Tuning an antibody Fv against a carrier domain

A proline flanked by exposed leucines and acidic side chains was the landmark of this site. The target was a carrier domain-containing protein from unclassified Acidobacteriota, possibly just one domain of it. All structures and binding effects here were computed rather than measured, and may be mistaken.

Target sequence: MSGADGIDARILAFVLERFPFARQRRVAREDSLLESGIVDSLGVLELVEFLERTFGVSVTEEDLLPENFDSIRRMAEMVDRKVAGRQPAGDV

Starting Fv: VH: EVQLQQSGAELVRPGASVKLSCTTSGFSAKYMFYHWVKQRPEQGLEWIGRLFPKEGKTKYDPKFQGKATITVDTSSNTAYLHLSSLTSEDTAVYYCDGRILIIGIYYWGPGTSVTVSS VL: DIVMTQSPSSLTVTTGEKVTMTCKSSQSLVGSDNKFYLLTWYQQKPGQSPKLLIYWASHRASGVPDRFTGSGSGTDFTLSISGVQAEDLAVYYCQNNLPSSGTFGAGTKLELK

Numbering runs sequentially along each chain, with HC and LC marking the antibody's heavy and light chains. In the starting model, HC covered target L45, V48 and L64 and formed salt bridges to E52 and E61. LC surrounded the proline, P66, and paired with target D70 and R74. Each variant was built on and compared with the working design, the best so far.

HC F27H+Y31L left predicted affinity about unchanged and was set aside. In CDR-H1, histidine lost the phenylalanine's contact with target L45, while leucine kept L45 and V48 but could not replace the tyrosine's hydrogen bond to E52. The contacts did not explain why these losses cost so little.

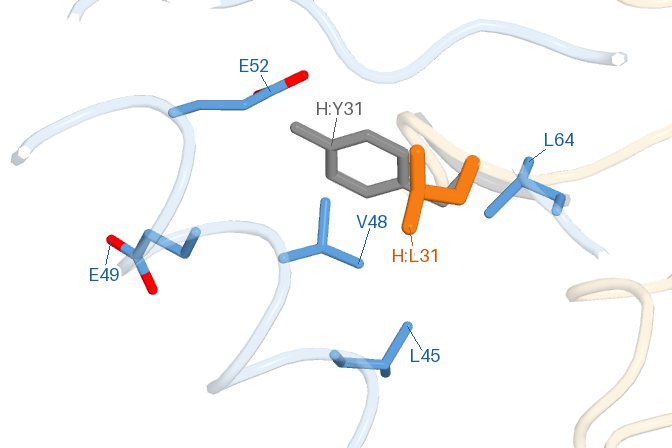
HC Y31L near target L45, V48 and E52, with the old side chain gray, the new one orange and target residues blue. In every panel, a dashed line is a polar contact in that particular model; the description keeps to bonds found in a majority of the models.

HC I103A+LC H59Y came out ahead in the prediction and became the working design. In CDR-H3, isoleucine had rested against target S41 and V44, whereas alanine met S41 and L45. The CDR-L2 tyrosine brushed L34 and E35, where histidine had made no lasting contact. Less bulk may have seated CDR-H3 more comfortably against the helix, although either mutation could have contributed.

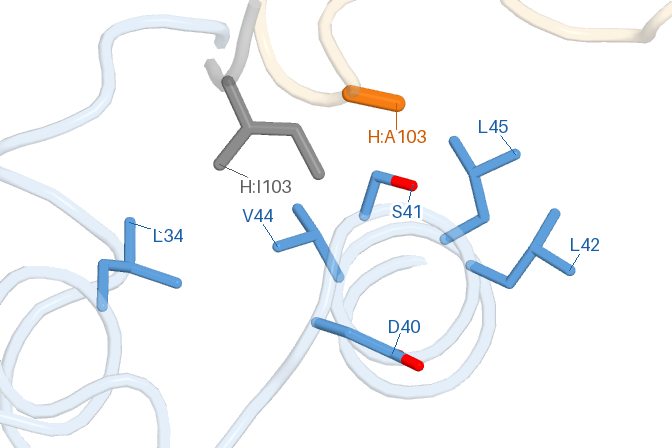
HC I103A beside target S41, V44 and L45.

With HC P53Y, predicted affinity increased, and the mutation was carried forward. Neither residue at this CDR-H2 position held a contact with the target. Elsewhere, HC I105 regained target S41 and LC P99 regained L65, while LC contacts with L34 and E35 were lost. The effect was presumably indirect, perhaps through a change in loop shape.

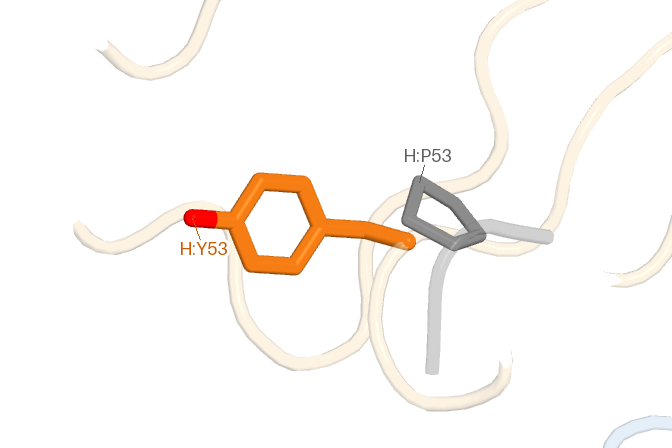
HC P53Y, with no target residue close enough to be drawn.

LC G31L performed about level in silico and was not kept. Glycine in CDR-L1 had only grazed target E67, whereas leucine lay across L65, P66 and E67. However, LC D33 now sat close to the like charge of E67, and contacts slipped elsewhere, possibly cancelling the added packing.

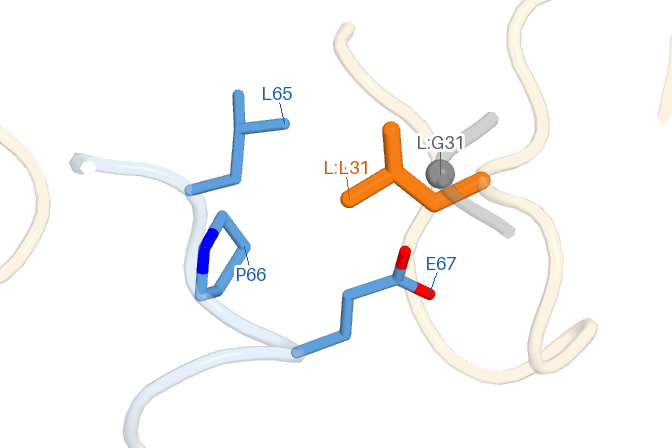
LC G31L alongside target L65, P66 and E67.

LC G31S+F36V came out far behind in the prediction. The phenylalanine had spanned target E35, P66, E67 and D70, but valine reached only P66, and neighbouring LC K35 lost its salt bridge to D70. Serine merely skimmed L65. Valine's short reach seemed the likelier cause, though the pair was not separated.

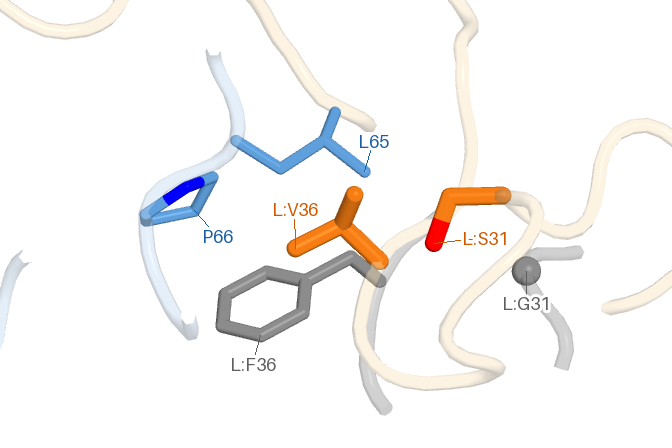
LC F36V and G31S near target L65 and P66, with the old binder laid onto the new pose.

HC K30R made no real difference to predicted affinity, so the working design stood. Lysine and arginine both formed a salt bridge from CDR-H1 to target E52, suggesting that either cation suited this glutamate.

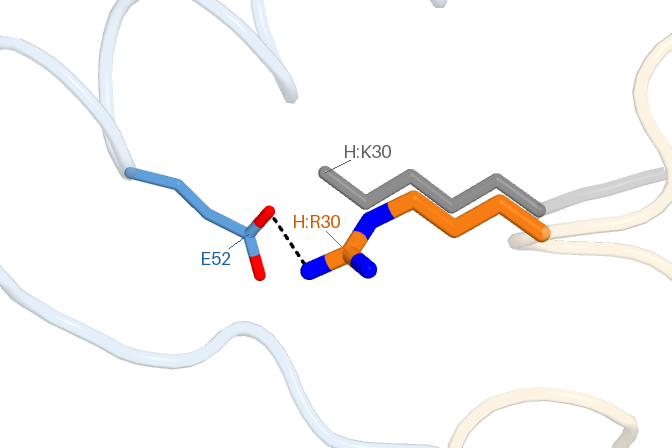
HC K30R next to target E52.

HC A103I+LC G31L underperformed in silico. The restored isoleucine added target V44 to alanine's contact with S41, and the leucine now rested on L65 alone. Since LC G31L had been neutral by itself, the result pointed to the isoleucine. Its branched bulk apparently fitted this helix less well, despite touching more of it.

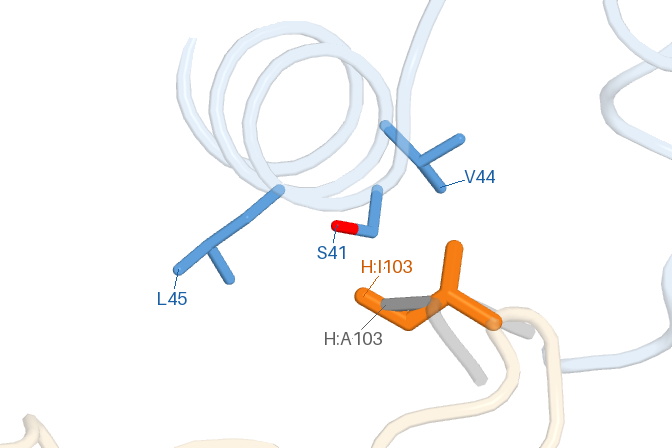
HC A103I against target S41, V44 and L45.

Predicted affinity decreased with HC R50G+E55Q, both in CDR-H2. Glutamine kept the contact with target T60, removed a like charge near E61 and hydrogen-bonded to that residue's backbone. Glycine, however, gave up the arginine's salt bridge to E61, a loss that probably outweighed those gains.

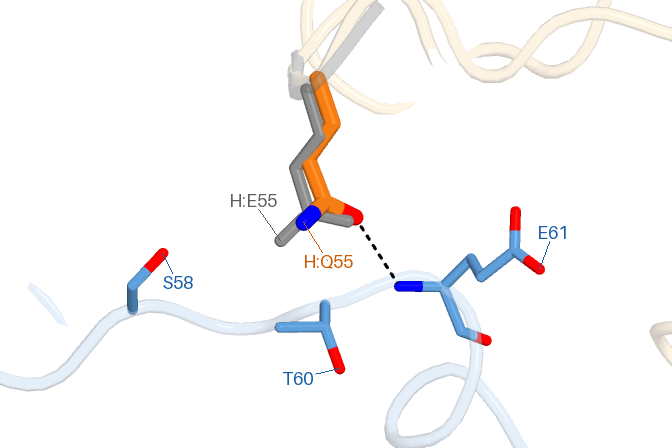
HC E55Q near target S58, T60 and E61.

HC F52L+E55R was expected to hurt binding badly. Leucine retained the phenylalanine's contacts with target E61 and L64 but lost T60. Arginine left T60 too and paired with E52, while HC K54 lost its own bridge to E52 and its hydrogen bonds to S58 and the V59 backbone. Adding a cation to an acidic patch can look attractive, but here it may have displaced a better-connected one. The smaller leucine could also have contributed.

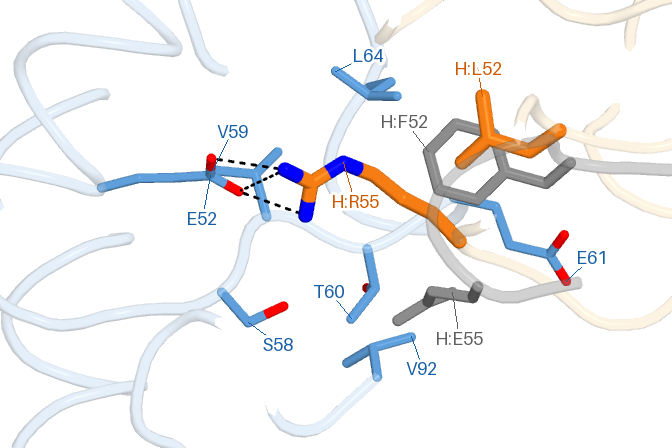
HC F52L and E55R among target E52, S58, V59, T60, E61 and L64.

HC K30R+LC P99M finished roughly even in the prediction and was not adopted. Arginine again preserved the bridge to target E52. In CDR-L3, methionine traded proline's contact with L65 for one with E62, apparently an equal exchange.

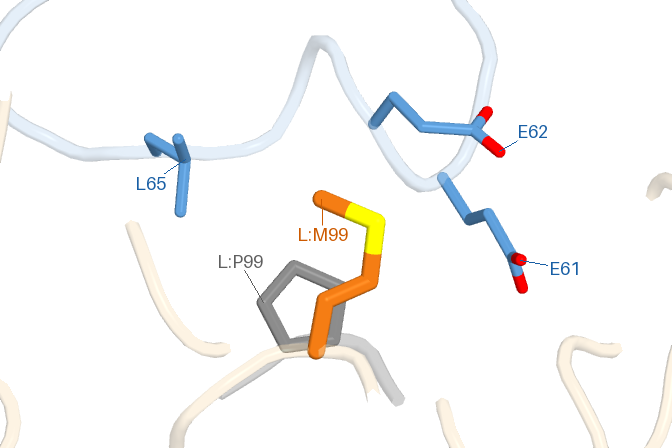
LC P99M near target E61, E62 and L65.

For HC K59M+LC F36L, predicted affinity held steady, and the working design stayed. The CDR-H2 lysine had only just reached target E61, and methionine made no lasting contact. Leucine gave up the phenylalanine's contacts with E35 and E67 but, unlike valine earlier, still covered both P66 and D70. Sufficient reach therefore seemed more important here than an aromatic ring.

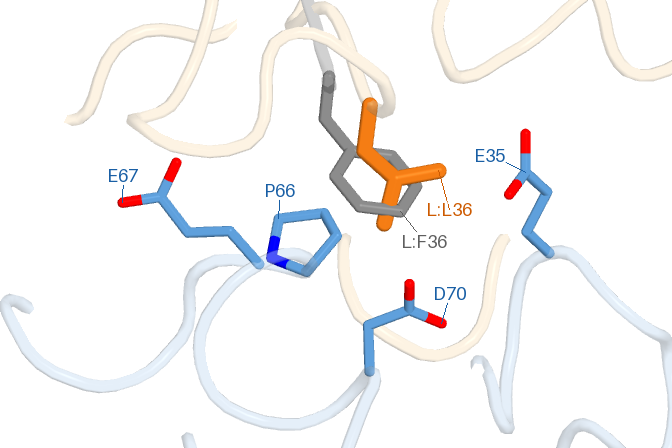
LC F36L with target E35, P66, E67 and D70.

HC I105L was expected neither to help nor to hurt, and was left out. The CDR-H3 isoleucine had leaned on target S41, whereas leucine just brushed L45. HC A103 gained a backbone hydrogen bond to S41, which may have compensated.

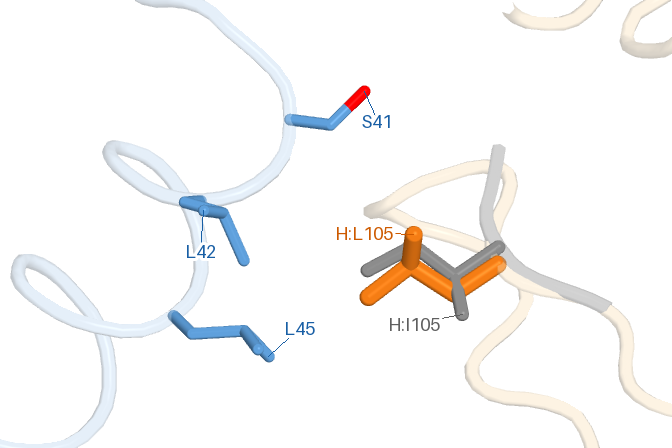
HC I105L near target S41, L42 and L45.

HC E55S matched the working design in silico without replacing it. Serine removed the like charge beside target E61 but also gave up packing against T60. Those effects may have cancelled, or the repulsion may have been mild to begin with.

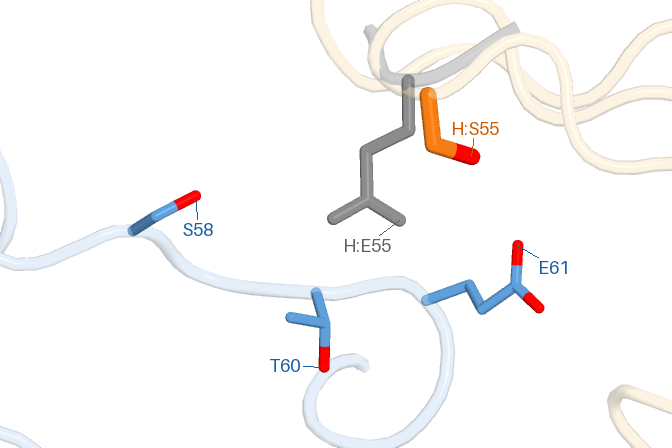
HC E55S beside target S58, T60 and E61.

LC G31D also left predicted affinity essentially where it was, and was dropped. Aspartate pressed against target E67, which glycine had scarcely reached, bringing like charges together while LC S32 gained a hydrogen bond to that glutamate. The position appeared tolerant of both hydrophobic and acidic side chains.

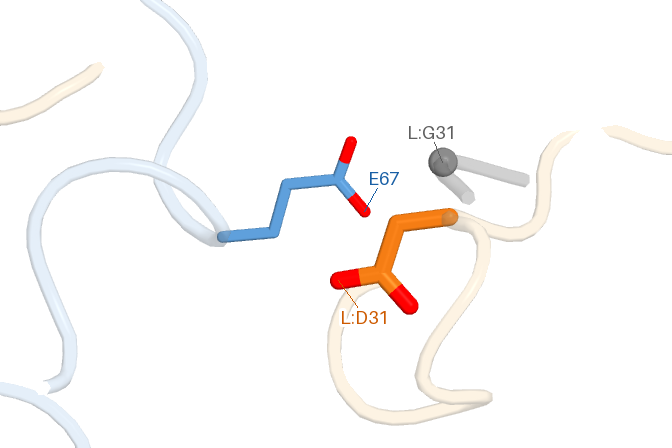
LC G31D next to target E67.

With HC I105V, the prediction hardly moved, and isoleucine stayed. The shorter valine kept only a glancing contact with target S41. Together with the leucine result, this suggested that the exact aliphatic shape mattered little here.

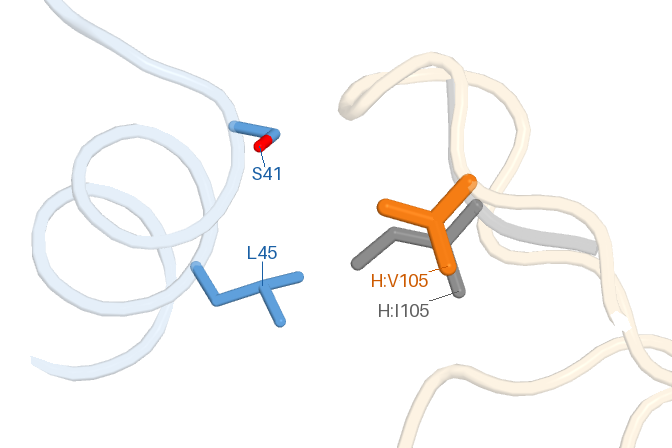
HC I105V near target S41 and L45.

HC R50K+LC L38V came out behind in the prediction. Lysine preserved the salt bridge to target E61, and HC K59 added another, although HC K57 lost its contact there. In CDR-L1, valine lost the leucine's hold on P66 and only grazed L65. Poorer cover of the proline was a plausible cause, but lysine may also have been an imperfect substitute for arginine's broader hydrogen-bonding group.

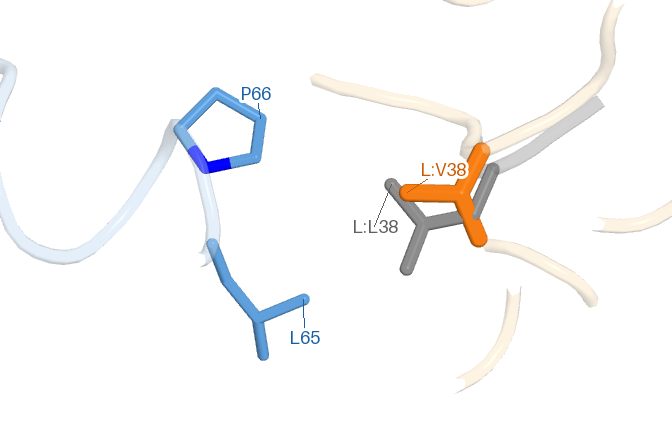
LC L38V near target L65 and P66.

HC L101I+I102A outperformed the working design in silico and took its place. In CDR-H3, I102 had touched target V44, L64, L65, P66 and F69, and alanine kept L64, L65 and F69. The new I101 lightly met L64 and P66, where leucine had made no lasting contact, and the HC A103 backbone hydrogen-bonded to S41. A slimmer loop tip may have settled better into this hydrophobic patch, though neither mutation was tested alone.

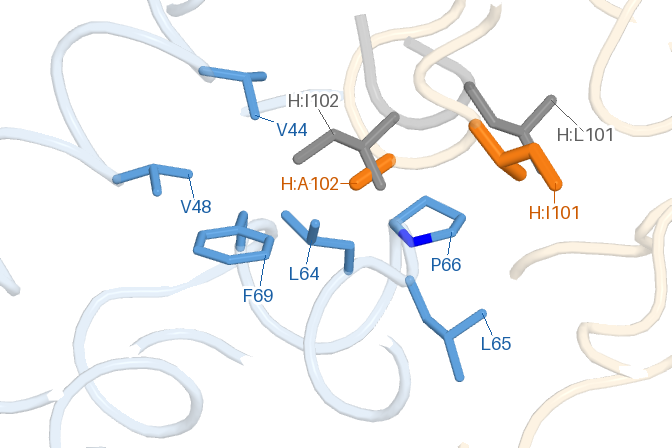
HC I102A and L101I among target V44, L64, L65, P66 and F69.

Predicted affinity fell with HC I100Y+LC Y59R. The CDR-H3 tyrosine lay against target L45 as isoleucine had, and the CDR-L2 arginine turned a faint contact with E35 into a salt bridge. The contacts did not explain the decline, though the larger ring may have fitted poorly.

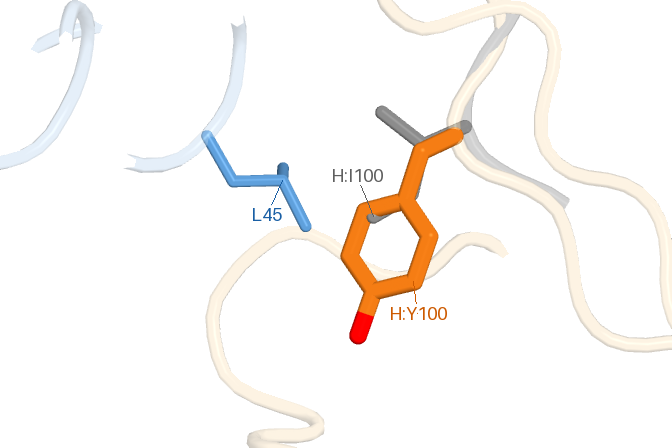
HC I100Y beside target L45.

The best design overall carried HC P53Y+L101I+I102A+I103A and LC H59Y. It came out far ahead of the start in the prediction, with a confidently modelled interface.

Final Fv: VH: EVQLQQSGAELVRPGASVKLSCTTSGFSAKYMFYHWVKQRPEQGLEWIGRLFYKEGKTKYDPKFQGKATITVDTSSNTAYLHLSSLTSEDTAVYYCDGRIIAAGIYYWGPGTSVTVSS VL: DIVMTQSPSSLTVTTGEKVTMTCKSSQSLVGSDNKFYLLTWYQQKPGQSPKLLIYWASYRASGVPDRFTGSGSGTDFTLSISGVQAEDLAVYYCQNNLPSSGTFGAGTKLELK

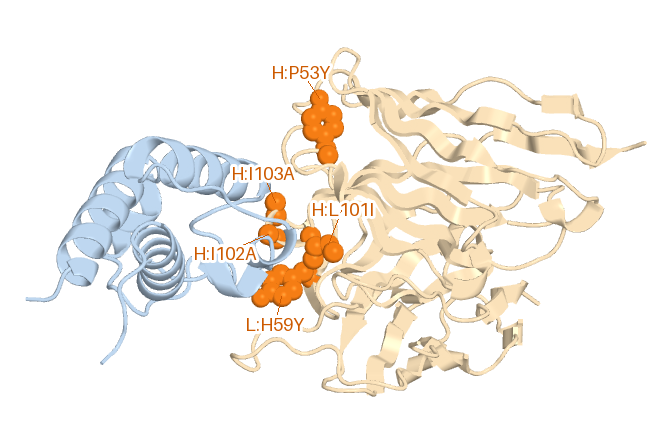
The whole final complex, with the target pale blue, the binder pale orange and side chains that differ from the start as orange spheres.

For the target's hydrophobic centre, from V44 and L45 across to L64, L65 and F69, the predictions favored a compact CDR-H3, with alanines at HC 102 and 103 and isoleucines at 100 and 101. Around target P66, they favored hydrophobic side chains with enough reach: phenylalanine or leucine at LC 36 and leucine at LC 38. Tyrosine at HC 53 was favored without touching the target.

On the acidic rim, the predictions favored keeping HC R50 on target E61, HC K54 on E52, S58 and V59, and LC K35 on D70, with HC F52 covering T60, E61 and L64. HC 30 accepted either cation, and HC 105 and LC 31 tolerated some variety. The changes to avoid, all inferred from paired mutations, were extra bulk at HC 100 or 103, valines around P66, loss of HC R50, and a cation competing with HC K54. Additional contacts alone were no guarantee of higher predicted affinity.